Substitutions in a nanobody against an iron ABC transporter

Iron ABC transporter target: MINVKNLSFSIGTRPLFDSLSFSVPEGQVCAVLGANGRGKTTLLRLILGLDACQQGEIELAADAAFVPQLAESPFSYDVATMVSMGRVRRLPWYAVPGKKDREIVAECLAWLGLSMLAEQPFNRLSGGEKQRVMIARALACEPRILLLDEPTSALDLHNQDNVLSVLKTLAAERGMTILFTSHSPQHALHVADYALMLWPGSGAEFGQVPQAITEERLQRLYQIPIALTDVVREARAVRGVVPLFR

Starting nanobody, numbered sequentially along the chain: QVQLVESGGGLVQAGGSLRLSCAVSGRISSASPMGWFRQAPGKEREFVATIFSSLGIRLYADSVKGRFTISRDTAKNMVFLQMNSLKIEDTALYYCAVEQGYDGPFGLLVPGEIYWGQGTQVTVSS

A model of the two together, with the target as the first chain:
Amino acid sequence: MINVKNLSFSIGTRPLFDSLSFSVPEGQVCAVLGANGRGKTTLLRLILGLDACQQGEIELAADAAFVPQLAESPFSYDVATMVSMGRVRRLPWYAVPGKKDREIVAECLAWLGLSMLAEQPFNRLSGGEKQRVMIARALACEPRILLLDEPTSALDLHNQDNVLSVLKTLAAERGMTILFTSHSPQHALHVADYALMLWPGSGAEFGQVPQAITEERLQRLYQIPIALTDVVREARAVRGVVPLFR
Amino acid sequence: QVQLVESGGGLVQAGGSLRLSCAVSGRISSASPMGWFRQAPGKEREFVATIFSSLGIRLYADSVKGRFTISRDTAKNMVFLQMNSLKIEDTALYYCAVEQGYDGPFGLLVPGEIYWGQGTQVTVSS
Repeated sequence: MINVKNLSFSIGTRPLFDSLSFSVPEGQVCAVLGANGRGKTTLLRLILGLDACQQGEIELAADAAFVPQLAESPFSYDVATMVSMGRVRRLPWYAVPGKKDREIVAECLAWLGLSMLAEQPFNRLSGGEKQRVMIARALACEPRILLLDEPTSALDLHNQDNVLSVLKTLAAERGMTILFTSHSPQHALHVADYALMLWPGSGAEFGQVPQAITEERLQRLYQIPIALTDVVREARAVRGVVPLFR
Repeated sequence: QVQLVESGGGLVQAGGSLRLSCAVSGRISSASPMGWFRQAPGKEREFVATIFSSLGIRLYADSVKGRFTISRDTAKNMVFLQMNSLKIEDTALYYCAVEQGYDGPFGLLVPGEIYWGQGTQVTVSS
């Protein structure tokens, strides 16, 4: 569904990717892991076609939608308007959203529990509510591929759990192919089928979760010793990621 | 490079009207929202109005709803703010802004640069 072949890319003389190859099958979830500033957002921009590849190829087998990292905007939109932005791609160049588009917007709002917030200003929402609106906007595009930039990074644990649950549901029940960036290996262990680990420098490694996520690889990735431990609660086994701070 | 130049400000009596203009140079997408903002002395900049032509909508702050009208002339690359029934509280420096989006393969606006004008002063006297 997502295919990257021999991608090389540099900013000035600083290489970010050197012959990077990976593929995400239909209906699967890939987590892109790496330190801040490594190039996770740049990879998303290359996949979206916003920046041109210097070498290699990137192919998407279906329409994709993008959920950018949350940021403040001086423009004041209500929630319904934010979600309606997702309909623009489905319109002829001369048209604006009509009745069918409004119905799709309403369905996206309802699915994410946002119907009562439709007329509220987006900028006055909590971070968790804002993130759900951004996902609803992406879903209004009716995509088969969803790309998310740090979808949990600004959220408390409760809202992180909600976003991760939405991603799991989209993949499992709607067959959505998902690629998201994160600095949390715990989130990759929880929802991802694959991990793309972006090493310091320009190297990377792609593998299946949980096998790809090892203590040695996490230490290489984040440059701090990290322990993996299994925690069992109420018949659930969860793999925990424990940074060993000095 | 996108540049914005506001005009039409000035001194006006309460109850009067003014029309602000914003000339936009450079290339902007029809998907780019444009708006008016204002900043009174000692206050933070606040939203006044937005026009988002691709969505067929106009949005207004509650404080100006019914009195102000935003419009756009795409052929002349201009945005206007018609201000009626002006109040002393409308005294501020008024800014035009545009959020330049990218037309990617998905047709969604990706957050881009926001371009601001230098502002035009509106002073409402009793």

All structures and outcomes here are predictions from a structural model, and none was measured.

The first candidate, with leucine in place of both Ser54 (CDR2) and Phe106 (CDR3), was predicted to destabilize the complex. Leu54 merely kept serine's contact with target Val88. Leu106 gained a backbone hydrogen bond to target Arg89 but lost the target's Leu48, and CDR2 packing thinned, so the starting design remained the parent sequence.

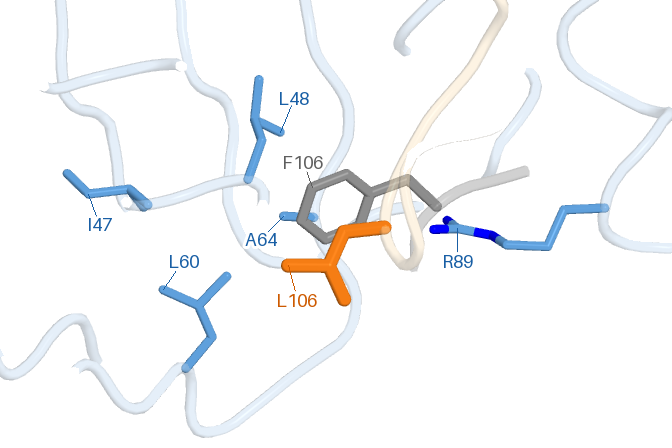
Leucine in place of Phe106 near target Leu48, Leu60, Ala64 and Arg89, with the old side chain gray, the new one orange and the target blue. Dashes in these pictures mark polar contacts in a single prediction; a bond that most other predictions lack is treated as absent in the text.

Arginine in place of Glu99 and phenylalanine in place of Pro105, both in CDR3, were computed to be strongly unfavorable. The model could not dock this candidate reliably. Glu99 had rested against target Phe75, and either reversing its charge or losing proline's constraint on the loop could have been responsible.

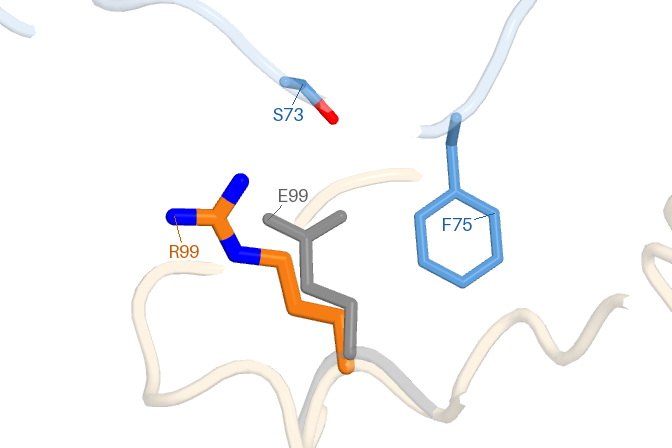
Arginine in place of Glu99, overlaid on the parent's pose, with target Ser73 and Phe75.

Glycine in place of Phe52 (CDR2) with leucine in place of Gly107 (CDR3) was expected to hurt badly. No dependable pose emerged. The ring that had covered target Tyr77 and Met85 was gone, and leucine may have been too bulky where glycine had grazed target Arg89.

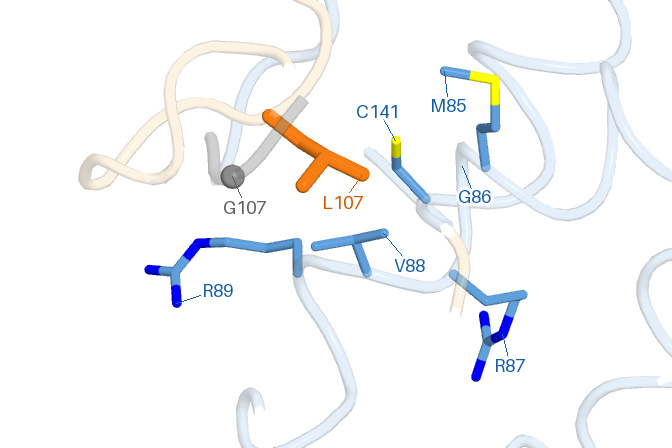
Leucine in place of Gly107, with target Met85, Val88 and Arg89.

With leucine in place of Thr50 (CDR2) and asparagine in place of Phe106, the modelled interface improved. Threonine had reached only target Phe75, whereas the longer, nonpolar leucine also reached Tyr77, and the nanobody's Glu99 gained a hydrogen bond to that tyrosine. Asn106 gave up packing against target Leu48, Leu60 and Ala64. Better coverage of the two aromatic rings was a plausible explanation, though neither substitution was tested alone. This became the parent sequence.

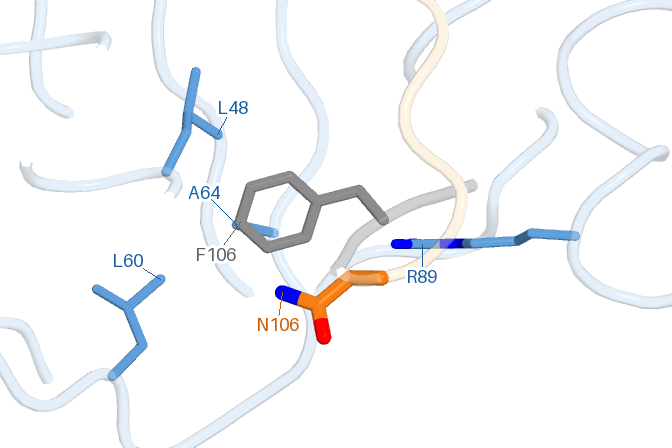
Asparagine in place of Phe106, with target Leu48, Leu60, Ala64 and Arg89.

Asparagine in place of Gly104 and leucine in place of Ile114, both in CDR3, were predicted to be deleterious. Asn104 picked up target Leu50, and Leu114 added target Phe75 to its contact with Pro74. However, the nanobody's Ala97 and Glu99 both lost Phe75, suggesting that packing had been redistributed at a net cost.

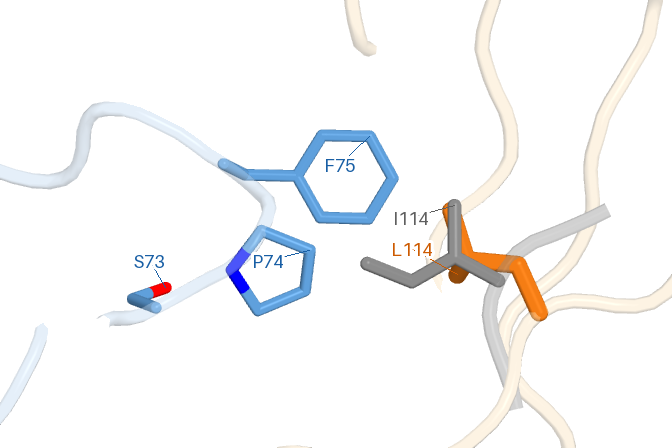
Leucine in place of Ile114, with target Ser73, Pro74 and Phe75.

The next candidate put threonine in place of Leu50, glutamate in place of Gln100, isoleucine in place of Pro105 and phenylalanine in place of Asn106, and the modelled interface deteriorated sharply. Thr50 no longer reached target Tyr77, and Phe106 did not recover its original packing. Glu100 had no stable partner, while Ile105 only brushed target Arg89.

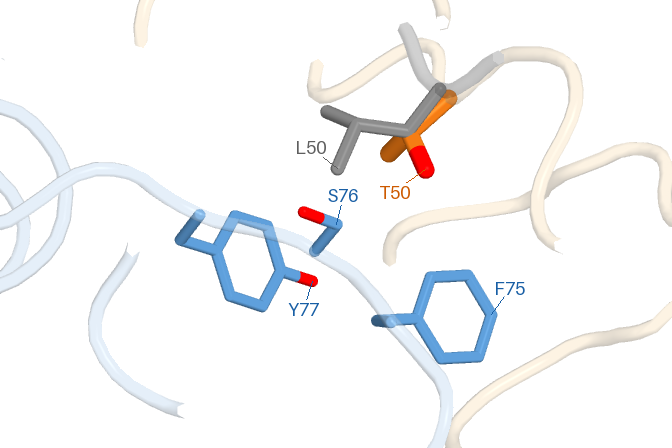
Threonine in place of Leu50, with target Phe75, Ser76 and Tyr77.

Isoleucine in place of Phe52 and arginine in place of Ser54 were predicted to stabilize the complex. Ile52 kept target Tyr77 but let go of Met85. Where serine had made only glancing contacts, Arg54 lay against target Val88 and Trp93 and hydrogen-bonded to the backbone of Leu91, Pro92 and Ala95. Arginine's long stem and several hydrogen-bond donors probably suited this loop, with its nonpolar side chains and available carbonyls. Both substitutions were carried forward.

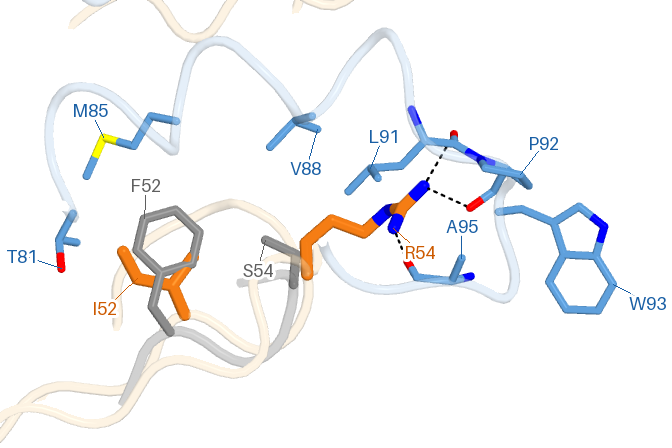
Arginine in place of Ser54 and isoleucine in place of Phe52, with target Met85, Val88, Leu91, Pro92, Trp93 and Ala95.

Serine in place of Ile52, lysine in place of Leu55, isoleucine in place of Gly107 and aspartate in place of Leu109 were together computed to be highly unfavorable. The binding pose became uncertain. Three nonpolar residues that had covered the target around Tyr77, Met85 and Val88 were now polar or charged, and so probably costly to bury.

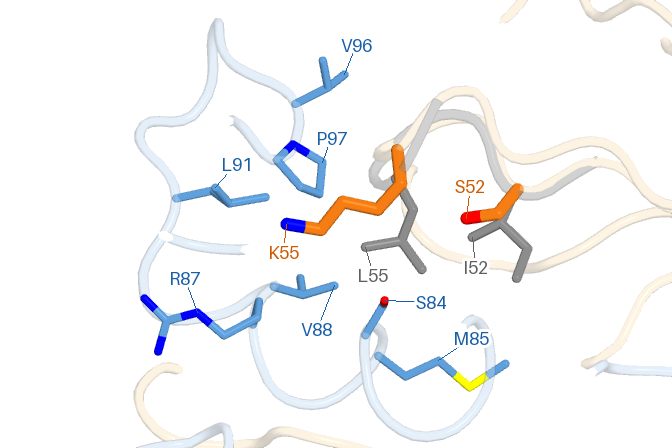
Lysine in place of Leu55 and serine in place of Ile52, overlaid on the parent's pose, with target Ser84, Met85, Val88 and Pro97.

Glycine in place of Asn106 and isoleucine in place of Val110 (CDR3) were predicted to be neutral. Position 106 traded a contact with target Asp63 for a backbone hydrogen bond with Ala64, and Ile110 met the same target Leu50 and Phe66 as valine had. The parent sequence stayed as it was.

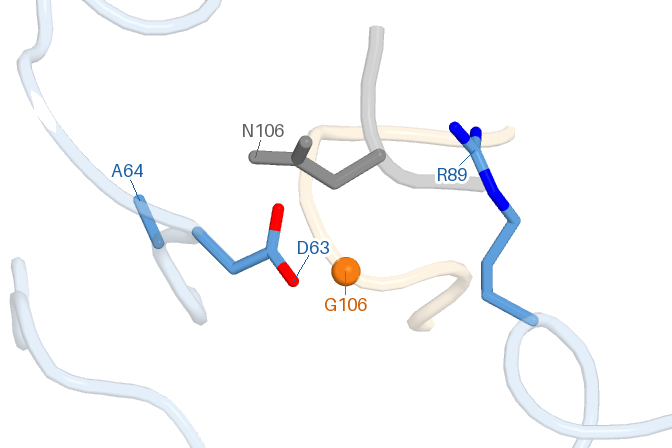
Glycine in place of Asn106, with target Asp63, Ala64 and Arg89.

Tyrosine in place of Pro33 (CDR1) with isoleucine in place of Arg54 was expected to hurt severely. The model found no convincing arrangement. Isoleucine could not supply arginine's hydrogen bonds, and tyrosine may have crowded the spot where compact proline had met target Phe75 and Tyr77.

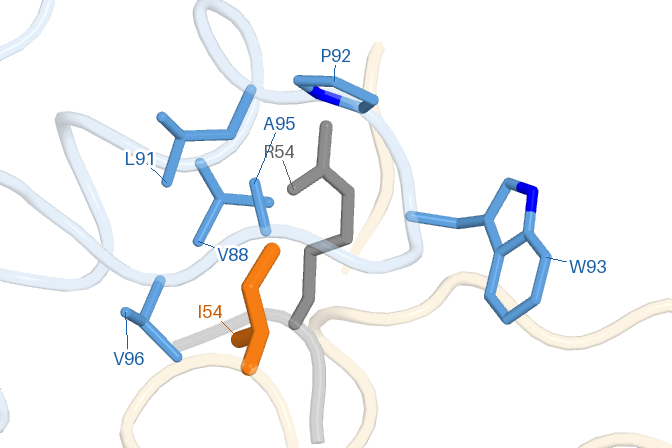
Isoleucine in place of Arg54, with target Val88, Leu91, Pro92, Trp93 and Ala95.

Valine in place of Leu55, aspartate in place of Gly56, phenylalanine in place of Leu59 and isoleucine in place of Pro111 were predicted to destabilize the complex greatly. The shorter Val55 lost target Ser84 and Val88, Ile111 nearly left target Pro68, and the nanobody's Glu99 lost its hydrogen bond to target Tyr77. Asp56 found no partner and Phe59 only matched leucine's contacts, so little offset those losses.

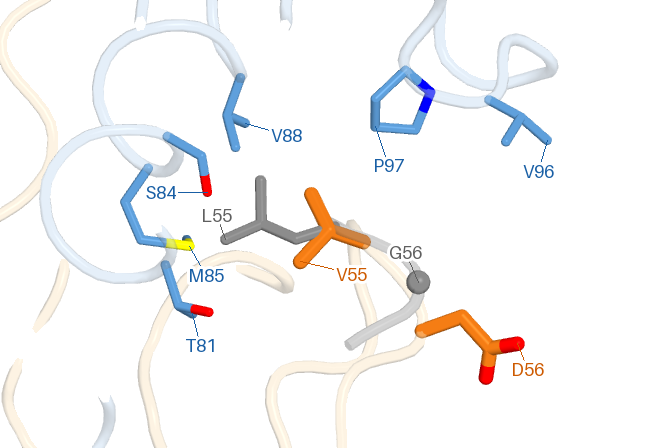
Valine in place of Leu55 and aspartate in place of Gly56, with target Ser84, Met85, Val88 and Pro97.

A CDR3 candidate with asparagine in place of Gln100, leucine in place of Gly101, glutamate in place of Asp103 and glycine in place of Leu108 was predicted to be beneficial. The first three touched the target lightly or not at all. Gly108 exchanged leucine's packing on target Ala65, Phe66 and Cys141 for a backbone hydrogen bond with Ala64. The backbones of the nanobody's Gly104 and Pro105 now bonded to target Arg89, and its Asn106 to the backbone of target Ile47. The loop seemed to have settled into a better hydrogen-bonding position, although no single substitution could be credited. All four entered the parent sequence.

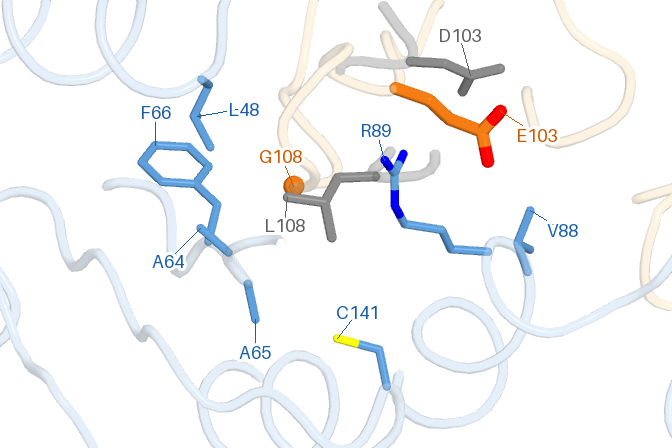
Glycine in place of Leu108 and glutamate in place of Asp103, with target Ala64, Ala65, Phe66, Arg89 and Cys141.

Phenylalanine in place of both Ser53 and Leu55 was computed to be unfavorable. Phe53, like serine, only skimmed target Val96, and Phe55 lost target Ser84. Other nanobody contacts with target Phe75, Tyr77 and Asp78 disappeared too, as if the rings had nudged the binder out of position.

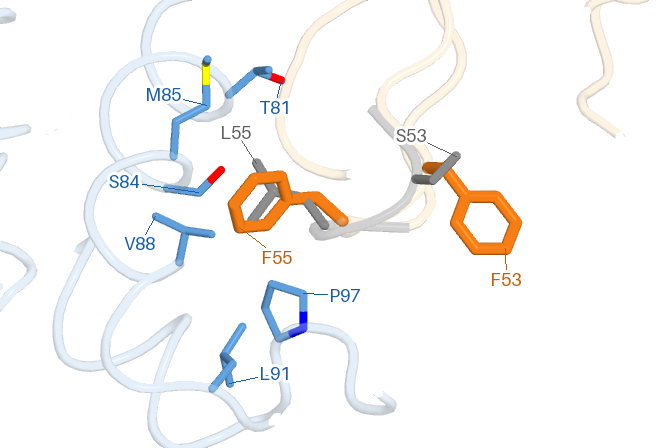
Phenylalanine in place of Leu55 and Ser53, with target Ser84, Met85, Val88 and Pro97.

With phenylalanine in place of both Pro33 and Val110, the modelled interface deteriorated markedly. Both rings touched more of the target: Phe33 added Met85, and Phe110 added Thr41, Arg45 and Leu48. Yet the nanobody's Ala31 and Leu55 lost target Val88, and its Leu59 lost target Asp78. The extra bulk may have pried neighboring contacts apart.

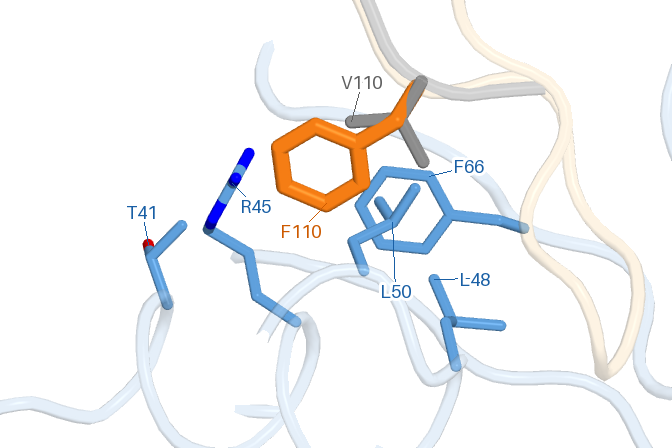
Phenylalanine in place of Val110, with target Thr41, Arg45, Leu48, Leu50 and Phe66.

Leucine in place of both Arg54 and Asn106 was expected to hurt. Leu54 packed against target Val88, Leu91 and Trp93 but made none of arginine's hydrogen bonds. Asn106 had bonded to the backbone of target Ile47, Leu48 and Ala64, whereas Leu106 only leaned on Leu48. CDR3 also lost its backbone bonds to target Arg89. Nonpolar packing apparently could not replace these polar links.

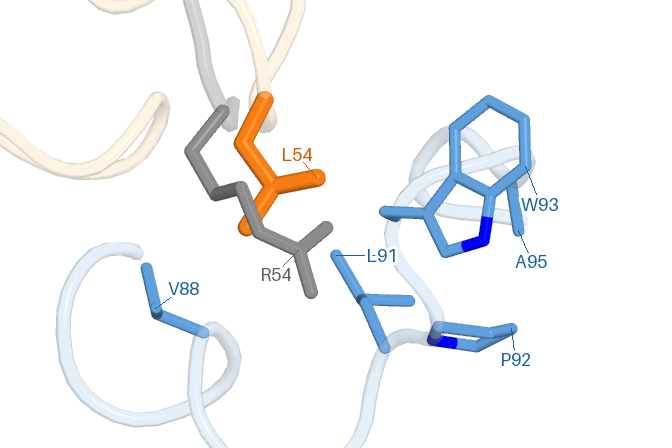
Leucine in place of Arg54, with target Val88, Leu91, Pro92, Trp93 and Ala95.

Phenylalanine in place of Pro33 with isoleucine in place of Asn106 was predicted to be strongly deleterious. Ile106 kept the backbone bond with target Ala64 and gained one to Arg89, but lost those to Ile47 and Leu48. Phe33 again reached target Met85, and the same contacts with target Val88 and Asp78 vanished as before, which pointed to crowding at position 33.

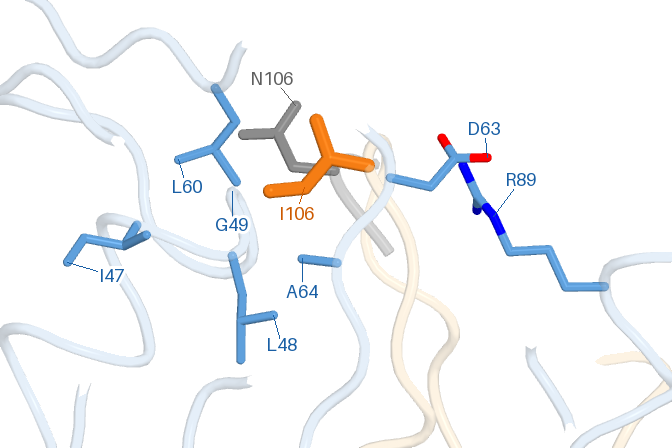
Isoleucine in place of Asn106, with target Ile47, Leu48, Leu60, Ala64 and Arg89.

The best design overall was the last parent sequence, predicted with a confident interface and a far more favorable complex than the start. It carried the substitutions to Leu50, Ile52, Arg54, Asn100, Leu101, Glu103, Asn106 and Gly108.

Final nanobody: QVQLVESGGGLVQAGGSLRLSCAVSGRISSASPMGWFRQAPGKEREFVALIISRLGIRLYADSVKGRFTISRDTAKNMVFLQMNSLKIEDTALYYCAVENLYEGPNGGLVPGEIYWGQGTQVTVSS

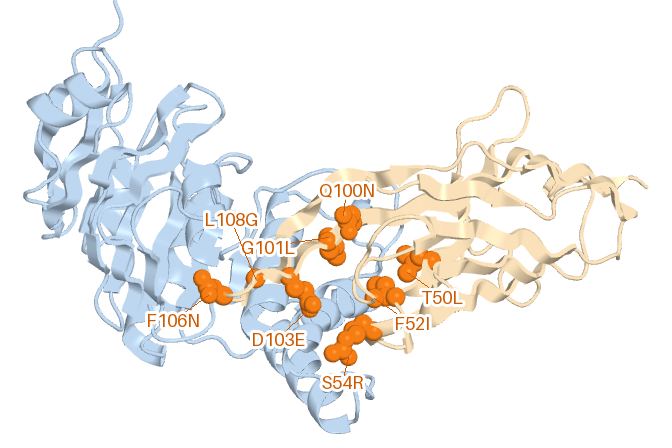
The whole final complex, with the target pale blue, the nanobody pale orange and side chains that differ from the start as orange spheres.

Substitutions always came in groups, so preferences at single positions remained inferences. The predictions favored close nonpolar coverage of target Pro74, Phe75 and Tyr77, supplied by the nanobody's Pro33, Phe37, Leu50, Ile52, Ile114 and Trp116, with Glu99 hydrogen-bonding to target Ser73 and Tyr77. They favored leucine at nanobody position 55 against target Met85, Val88 and Pro97, and arginine at 54 to bond with the backbone of target Leu91, Pro92 and Ala95. In CDR3, they favored a backbone able to bond with target Ala64 and Arg89, as obtained with Gly104, Pro105, Asn106 and Gly108, and valine or isoleucine at 110 against target Leu50 and Phe66.

On the nanobody, the predictions argued against aromatic bulk at 33 or 110, nonpolar replacements for Arg54 or Asn106, very small residues at 52, bulky ones at 107, and charge at 55 or 109.